An exposed isoleucine juts from a helix of the target, a bacterial acyl carrier protein, with acidic side chains close around it. It marks the site addressed here by a helical minibinder of 91 residues.

Target sequence: MNIFERVKKIVADILDIEEQKILSWTYLIRELGAESIDLLELAVSLNAGFQIEIRDDDIFLRKLRRYLEEAKEKGLDQHSYLAGQYPFLSNSRIGEILKELKGGPVLTIEDLVSYISYYQNK

Starting binder sequence: NEEEELEEIEKEILELLKEFEEILENGDEVTIEQYKEYDERLDELLARLKKAMSSGNADESVAFSLIRKIRIIIAAIKFMKRKLAEQAEAQ

Predicted structure:
């Protein structure tokens, strides 16, 4: 079972929803309604399932807006700054995030998969 | 240390569960002050648990057990909120 299928099953179990509702581009918070307790359980479940350290602030992009403010204050390019803070995200994905900020939480299932894939190979 | 903190979190969870059980048994009206107190205690518990688990040293089975109990507390607080709304409509 690949990383996406395993993550999908874990998310579906935690949120008590059908797996068919979950796509790689599905927003975990905006669309699936994940709450703080769900994210906490998800971090524990991913740690257990993939045997990697899950850094809550990193995998769930919790400091995204703080990093954007820091880049602005320092006169740095926001795209490059986020790429440094989130090395598990592709440049294309960071570009998408910067375009979607006003729509609310941007975290997707694919972002979780990217995090896991990146840190399993470390 | 993190194990001691998880034990303290569990104690607070068990206290909250006991308090909710007594509220349900007595059938008393819920006050806004009670709701706010419990909501604040929940927020503090979530923050404490997140911090204790961020080190990566927490026992997973203990963490899952605490999360399950916190979901019961969340349900109880949601019930209190609904009861407050019903009481306001009755007045």
């Amino acid at each position: 079972m690949n990383i996406f299928e395993r993550v999908k099953k874990i998310v579906a179990d935690i949120l008590d929803i059908e797996e068919q509702k979950i796509l790689s581009w599905t927003y975990l918070i905006r669309e699936l309604g994940a709450e703080s307790i769900d994210l906490l359980e998800l971090a524990v479940s991913l740690n257990a399932g993939f045997q990697i350290e899950i850094r809550d602030d990193d995998i769930f992009l919790r400091k995204l807006r703080r990093y954007l403010e820091e880049a602005k204050e320092k006169g740095l390019d926001q795209h490059s700054y986020l790429a440094g803070q989130y090395p598990f995200l592709s440049n294309s994905r960071i570009g998408e995030i910067l375009k979607e900020l006003k729509g609310g939480p941007v975290l997707t299932i694919e972002d979780l998969v990217s995090y896991i894939s990146y840190y399993q190979n470390k | 240390n993190e194990e001691e903190e998880l034990e303290e979190i569990e104690k607070e969870i068990l206290e909250l569960l006991k308090e909710f059980e007594e509220i349900l048994e007595n059938g008393d009206e819920v006050t806004i002050e009670q709701y706010k107190e419990y909501d604040e205690r929940l927020d503090e518990l979530l923050a404490r648990l997140k911090k204790a688990m961020s080190s990566g040293n927490a026992d997973e089975s203990v963490a899952f057990s605490l999360i399950r109990k916190i979901r019961i507390i969340i349900a109880a607080i949601k019930f209190m909120k609904r009861k407050l709304a019903e009481q306001a409509e009755a007045q």

All structures and binding effects here are computed, and only experiments could confirm them.

That isoleucine is target I37, and in the starting model binder I67, I70, R71 and I74 of helix 3 gather around it. Binder L49 and M53, on helix 2, meet target L40 and V44 respectively. Each variant is made from the baseline, the best design so far, and every edit is to the binder.

## Variant 1

Does the variant with A63->I and R71->K outperform the baseline at binding?

Prediction: No, it underperforms by a wide margin and is set aside. Binder I63 rests on target V44 as the alanine does. K71 keeps the arginine's contact with target I37 and its salt bridges to D38 and E41, and adds a hydrogen bond to the backbone of target I14. These contacts do not explain the loss, and neither edit can be blamed alone.

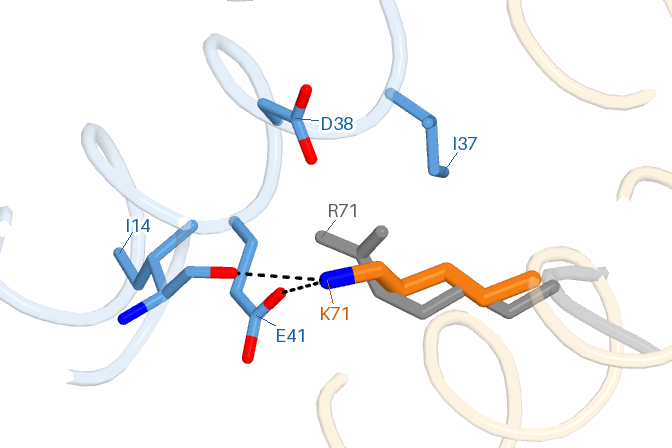
R71->K beside target I14, I37, D38 and E41, with the old side chain in gray, the new in orange and target residues in blue. These views use one predicted model apiece and draw its polar contacts as dashes; the text follows the consensus of the predictions, so the two can differ.

## Variant 2

What do I67->Y and R71->N do to binding?

Prediction: Decline, and a steep one, so the baseline stays. Binder I67 fits against target I37, L40 and E41, while R71 pairs with target D38 and E41. The variant cannot be placed reliably on the target. Tyrosine may be too bulky for its site, and asparagine is short and lacks the charge for salt bridges.

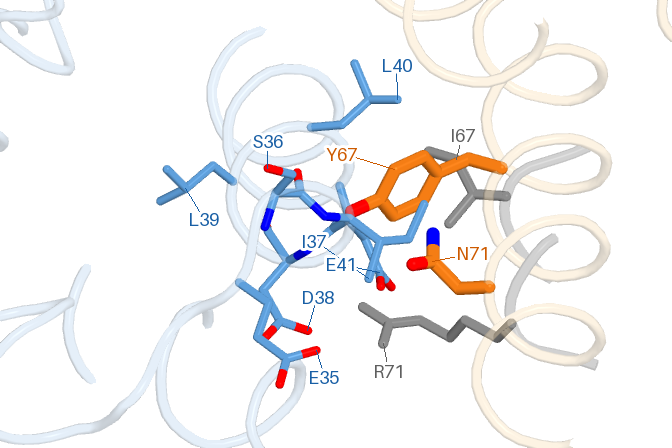
I67->Y and R71->N, laid onto the baseline's pose near target I37, D38, L40 and E41.

## Variant 3

With L49->A and R71->L, is binding tightened or loosened?

Prediction: Greatly loosened, by the look of it, and neither edit is kept. No dependable bound arrangement emerges, leaving only the old contacts to reason from. Alanine probably gives up binder L49's contact with target L40, and leucine at 71 offers no positive charge to target D38 and E41.

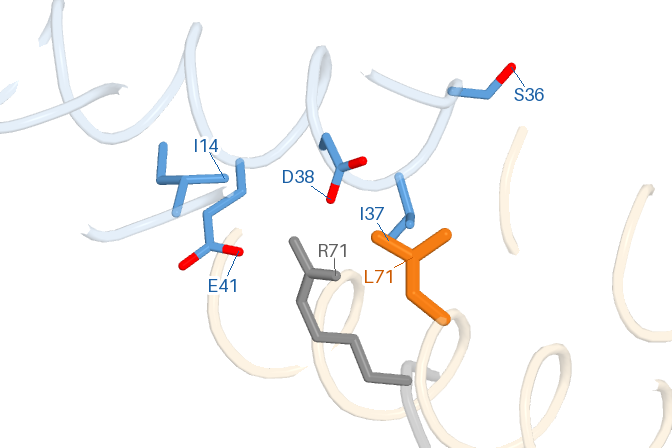
R71->L, superimposed on the baseline's pose beside target I37, D38 and E41.

## Variant 4

What would you expect if K50->G and E60->D were applied to the binder?

Prediction: Expect weaker binding, likely, so the baseline holds. Binder K50 forms salt bridges with target D56 and D57, whereas glycine loses them and only grazes target L40. Binder E60 leans on target A48, but the shorter aspartate just brushes V44, N47 and A48. Both edits thin the interface, and glycine may also destabilize helix 2.

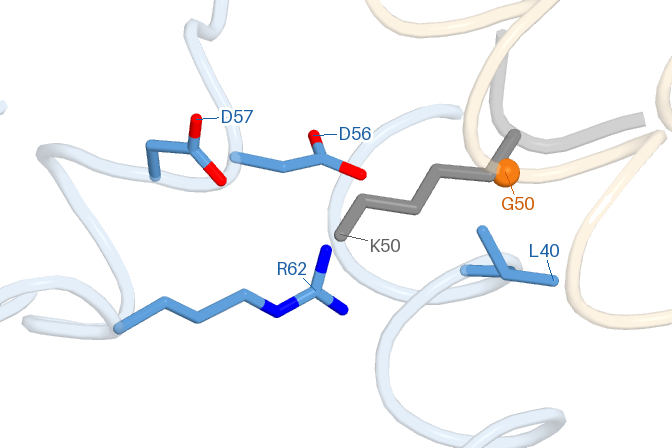
K50->G with target L40, D56, D57 and R62.

## Variant 5

Does the variant with K50->F and M53->L bind better than the baseline?

Prediction: Yes, it outperforms, and both edits enter the baseline. Binder F50 gives up the lysine's salt bridges and lies against target L39, L40 and D56. Covering those leucines, and removing a positive charge near target R62, plausibly outweighs that loss. Binder L53 only skims target L40 and V44, where methionine rests on V44, but the two edits are not separated here. Elsewhere, binder I67 gains contact with target V44, and binder F64 loses target S45.

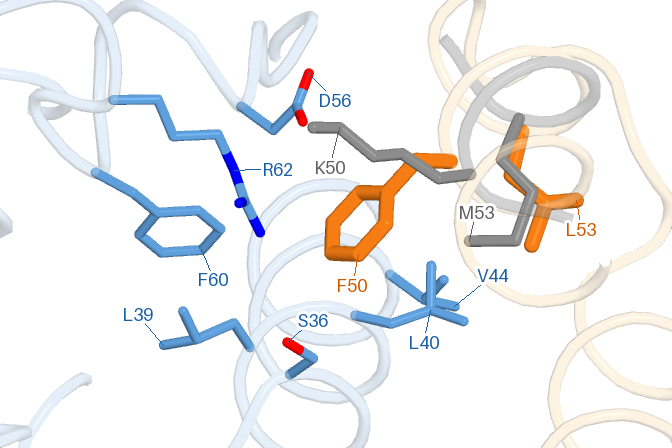
K50->F and M53->L among target L39, L40, V44, D56 and R62.

## Variant 6

What verdict describes the binding consequence of E60->D?

Prediction: None, and the baseline keeps E60. Aspartate makes fainter contact with target A48 than glutamate does, at no evident cost. This suggests that the glycine is the main trouble in variant 4, although the baseline differs.

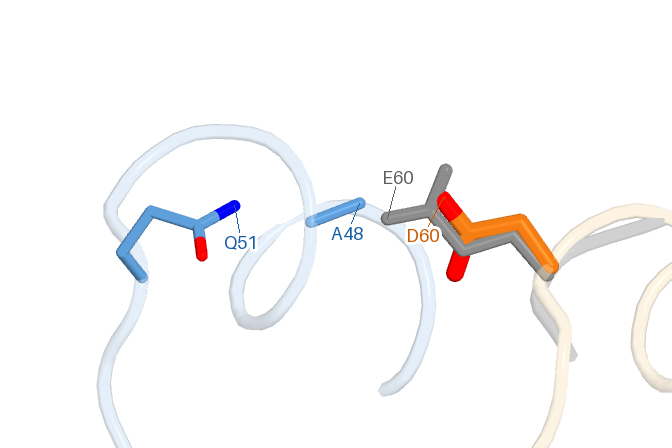
E60->D near target A48 and Q51.

## Variant 7

Do E60->Y and F64->V tighten or loosen binding?

Prediction: They appear to loosen it, and both are dropped. Binder Y60 reaches target V44 and S45 as well as A48, and binder L53 settles on target L40. However, V64 loses the phenylalanine's contact with target V44 and hardly reaches E41. Losing that ring may cost more than the tyrosine adds, though either edit could be responsible.

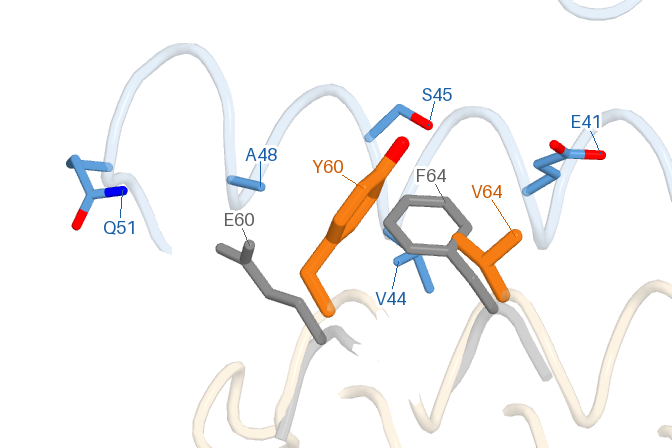
E60->Y and F64->V facing target E41, V44, S45 and A48.

## Variant 8

What would you expect from E60->P when the binder meets the target?

Prediction: Expect stronger binding, probably, and P60 joins the baseline. Proline sits on target A48 as glutamate does. Binder F64 regains target S45, while binder K78 loses a salt bridge to target E35. Position 60 lies near the start of helix 3, where proline is often tolerated, so its rigid, uncharged ring may steady the backbone while suiting the small nonpolar residue opposite.

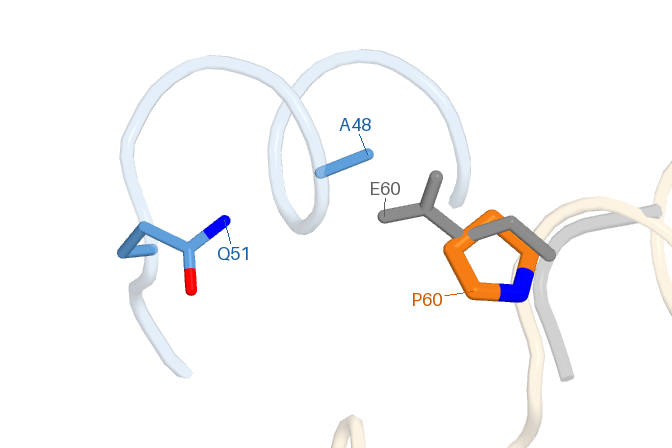
E60->P next to target A48 and Q51.

## Variant 9

Does the variant carrying S54->R and A63->L outperform the baseline?

Prediction: Yes, by a wide margin, and both edits are carried forward. Binder S54 scarcely reaches target E53 and I54, but the long, positive arginine forms a salt bridge with target D56. Binder L63 presents a larger nonpolar side chain than alanine to target V44. Binder L53 now also nestles against target A43, V44 and N47, although binder I67 loses its V44 contact. Charge pairing and fuller packing may both contribute, in unknown shares.

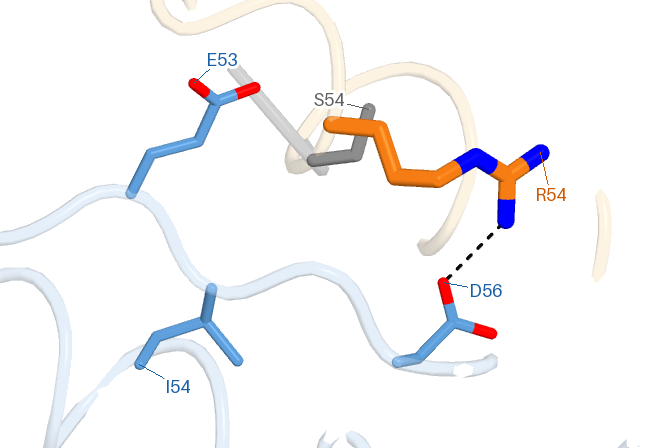
S54->R with target E53, I54 and D56.

## Variant 10

How does F50->S affect binding?

Prediction: Decline, so F50 stays. In this baseline the ring spans target L39, L40, D56 and R62. Serine replaces all that with a hydrogen bond to target D56, and binder L46 loses touch with target I37. A small polar group seems a poor exchange for broad coverage of the leucines.

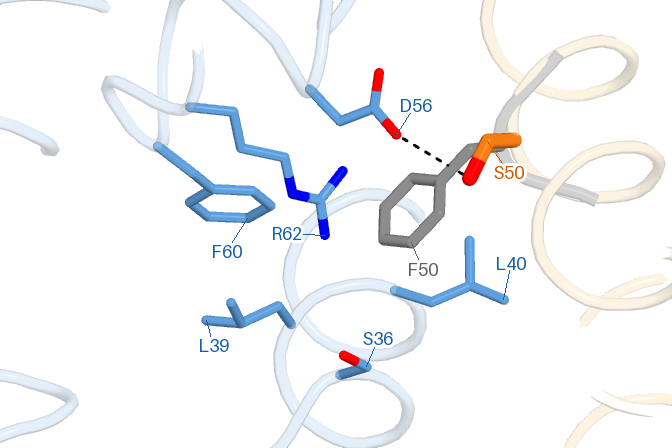
F50->S opposite target L39, L40, D56 and R62.

## Variant 11

With E29->D and V30->A, is binding tightened or loosened?

Prediction: Seemingly neither, and the baseline is unchanged. Both positions lie in a binder loop with no lasting target contact before or after, which probably explains the tolerance. Binder L46 picks up a contact with target S36, to no clear benefit.

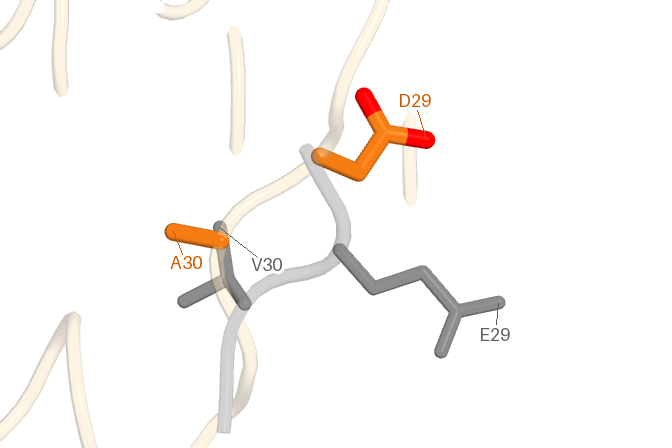
E29->D and V30->A, with no target residue close enough to draw.

## Variant 12

What would you expect if D43->E were applied to the binder?

Prediction: Expect roughly unchanged binding, so D43 remains. Although binder helix 2 contributes to the interface, neither acid at this position engages the target consistently. The edit preserves the charge and adds only a little length.

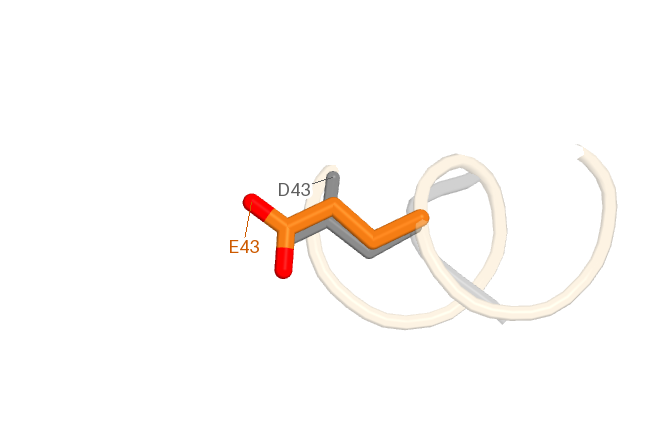
D43->E, with no target residue within drawing range.

## Variant 13

Does pairing Y38->H with D43->E outperform the baseline at binding?

Prediction: No, the two designs perform alike, and the edits are not adopted. Neither of these helix 2 positions has a regular partner on the target in either design, so a smaller ring and a longer acid apparently have little to act on.

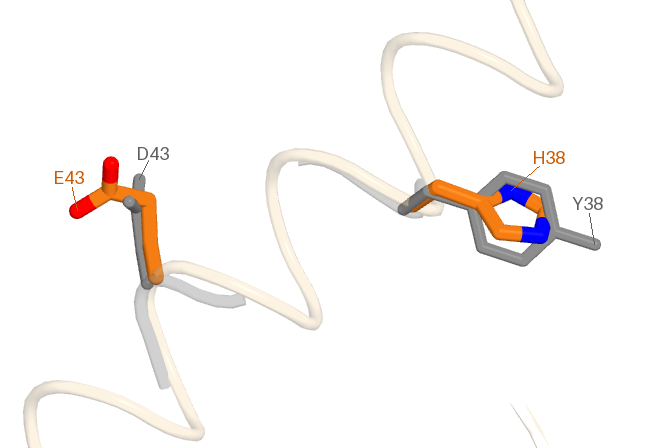
Y38->H and D43->E, with no target residue near enough to show.

## Variant 14

Which word sums up the binding consequence of L53->F and R71->F?

Prediction: Decline, a severe one, and the baseline stands. The modelled complex is too uncertain to read new contacts from. Phenylalanine at binder position 71 cannot replace the salt bridges to target D38 and E41. At 53, a ring may crowd the place where leucine fits against target A43, V44 and N47.

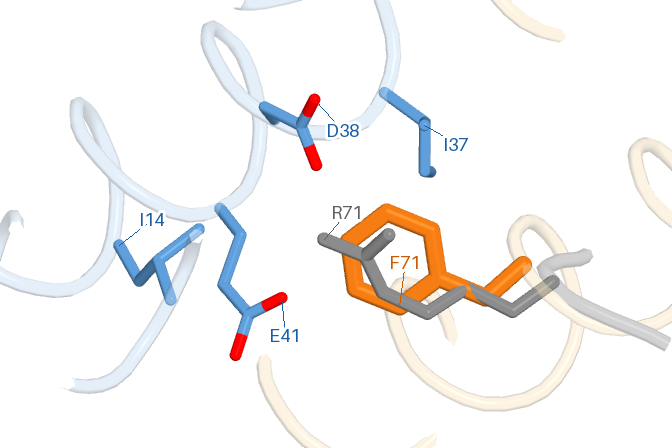
R71->F, overlaid on the baseline's pose near target I14, I37, D38 and E41.

## Variant 15

Do I67->M and R71->I tighten or loosen the hold on the target?

Prediction: They seem to loosen it sharply, and both are discarded. No trustworthy binding geometry is found. Methionine trades binder I67's branched shape, which fits target I37, L40 and E41, for a flexible chain, and isoleucine at 71 removes the charge facing target D38 and E41. Replacing R71 is the common thread in the large losses so far, but always alongside another edit.

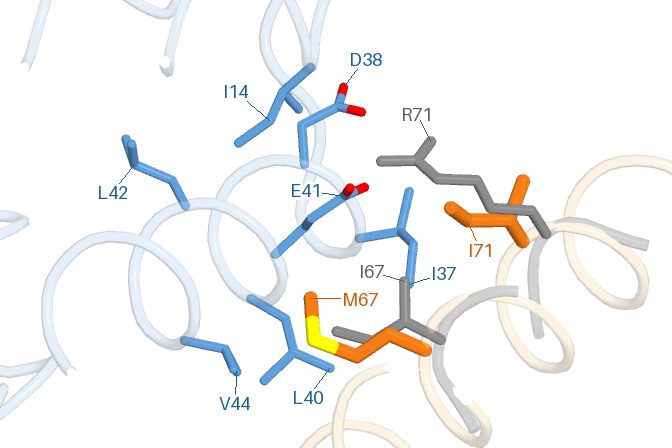
R71->I and I67->M, laid onto the baseline's pose by target I37, D38, L40 and E41.

## Variant 16

What would you expect from applying R82->E to the binder?

Prediction: Expect about the same binding, and R82 is retained. Reversing a charge could matter against so acidic a target, but this position lies far along helix 3, and neither side chain makes sustained contact with it.

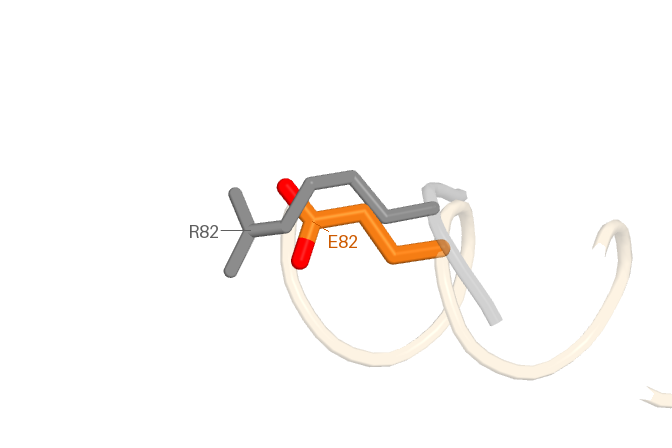
R82->E, with no target residue close enough to appear.

## Variant 17

Does the K78->H variant outperform the baseline at binding?

Prediction: No, they perform alike, and K78 stays. In the current baseline, binder K78 again forms a salt bridge with target E35, while the shorter, mostly neutral histidine finds no stable partner. The bridge appears dispensable, perhaps because water competes for charges at the rim of an interface.

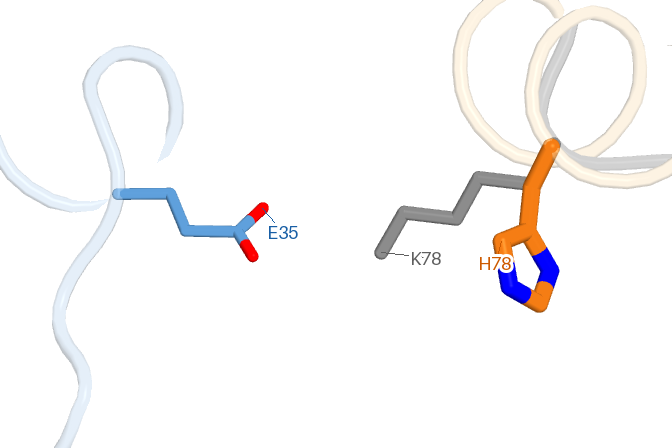
K78->H beside target E35.

## Variant 18

What follows for binding from F50->L and K78->H?

Prediction: Decline, and neither edit is kept. Binder L50 still meets target L40 and D56 but loses the ring's contacts with L39 and R62. H78 again gives up the bridge to target E35. Since K78->H alone makes little difference, the smaller side chain at 50 is the likely cause, and being nonpolar seems insufficient there.

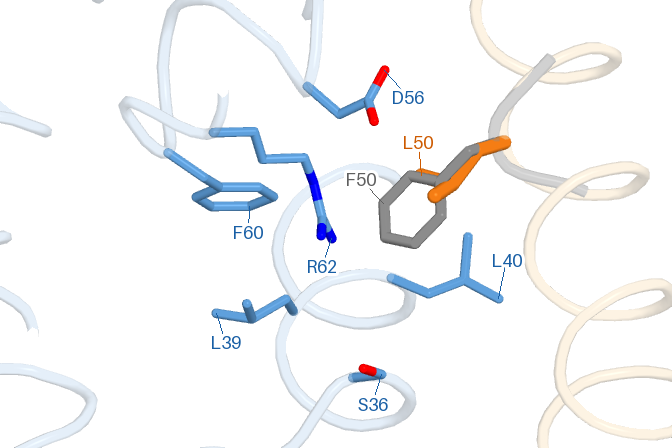
F50->L among target L39, L40, D56 and R62.

## Variant 19

With F50->W and I70->L, is binding tightened or loosened?

Prediction: Seemingly neither, so the baseline holds. Binder W50 keeps target L39, L40 and D56, loses R62, and reaches target A43 and F60. Binder L70 touches target I37 as isoleucine does, while binder L46 loses its I37 contact. A larger aromatic seems acceptable at 50, though the two edits could be offsetting each other.

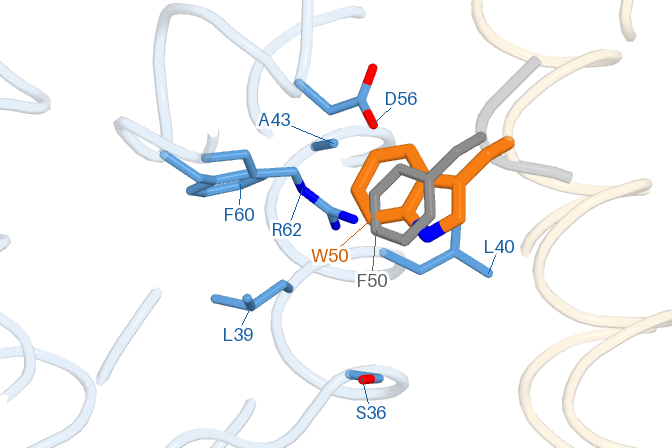
F50->W against target L39, L40, A43, D56 and F60.

## The design and its interface

The best design overall is variant 9, which carries K50->F, M53->L, S54->R, E60->P and A63->L and is predicted to bind far better than the start.

Final binder sequence: NEEEELEEIEKEILELLKEFEEILENGDEVTIEQYKEYDERLDELLARLFKALRSGNADPSVLFSLIRKIRIIIAAIKFMKRKLAEQAEAQ

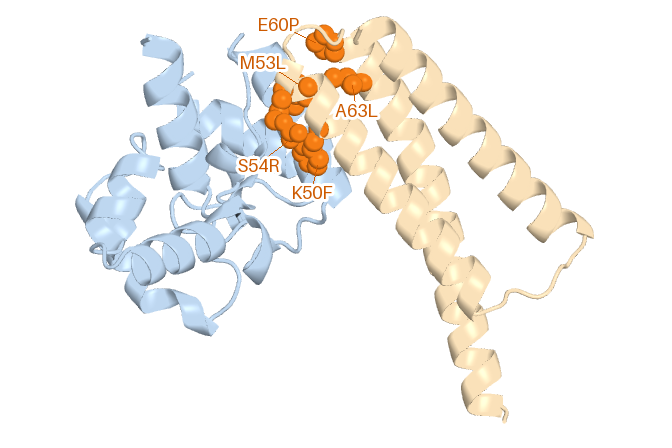
The whole final complex, with the target in pale blue, the binder in pale orange and the side chains that differ from the start as orange spheres.

The predictions favor a binder that covers the target's nonpolar stripe from I37 to A48 and sets positive charges against the acids beside it. On binder helix 2, they favor a large aromatic at 50 over target L39 and L40, with leucines at 46, 49 and 53 along the stripe. Arginine at 54, facing target D56, and leucine at 63, facing target V44, are favored as a pair. On binder helix 3, the preferred design puts proline at 60 against target A48, phenylalanine at 64 over target V44, and isoleucines at 67, 70 and 74 around target I37.

The predictions also favor keeping binder R71 against target D38 and E41. Every variant that replaces it fares far worse, even with lysine, so arginine's shape may matter as well as its charge, although no variant changes it alone. They argue against shrinking the aromatic at binder position 50 and, less certainly, the one at 64. They show little to gain from the edits tried at binder positions 29, 30, 38, 43, 78 and 82, which lie at or beyond the edge of the interface.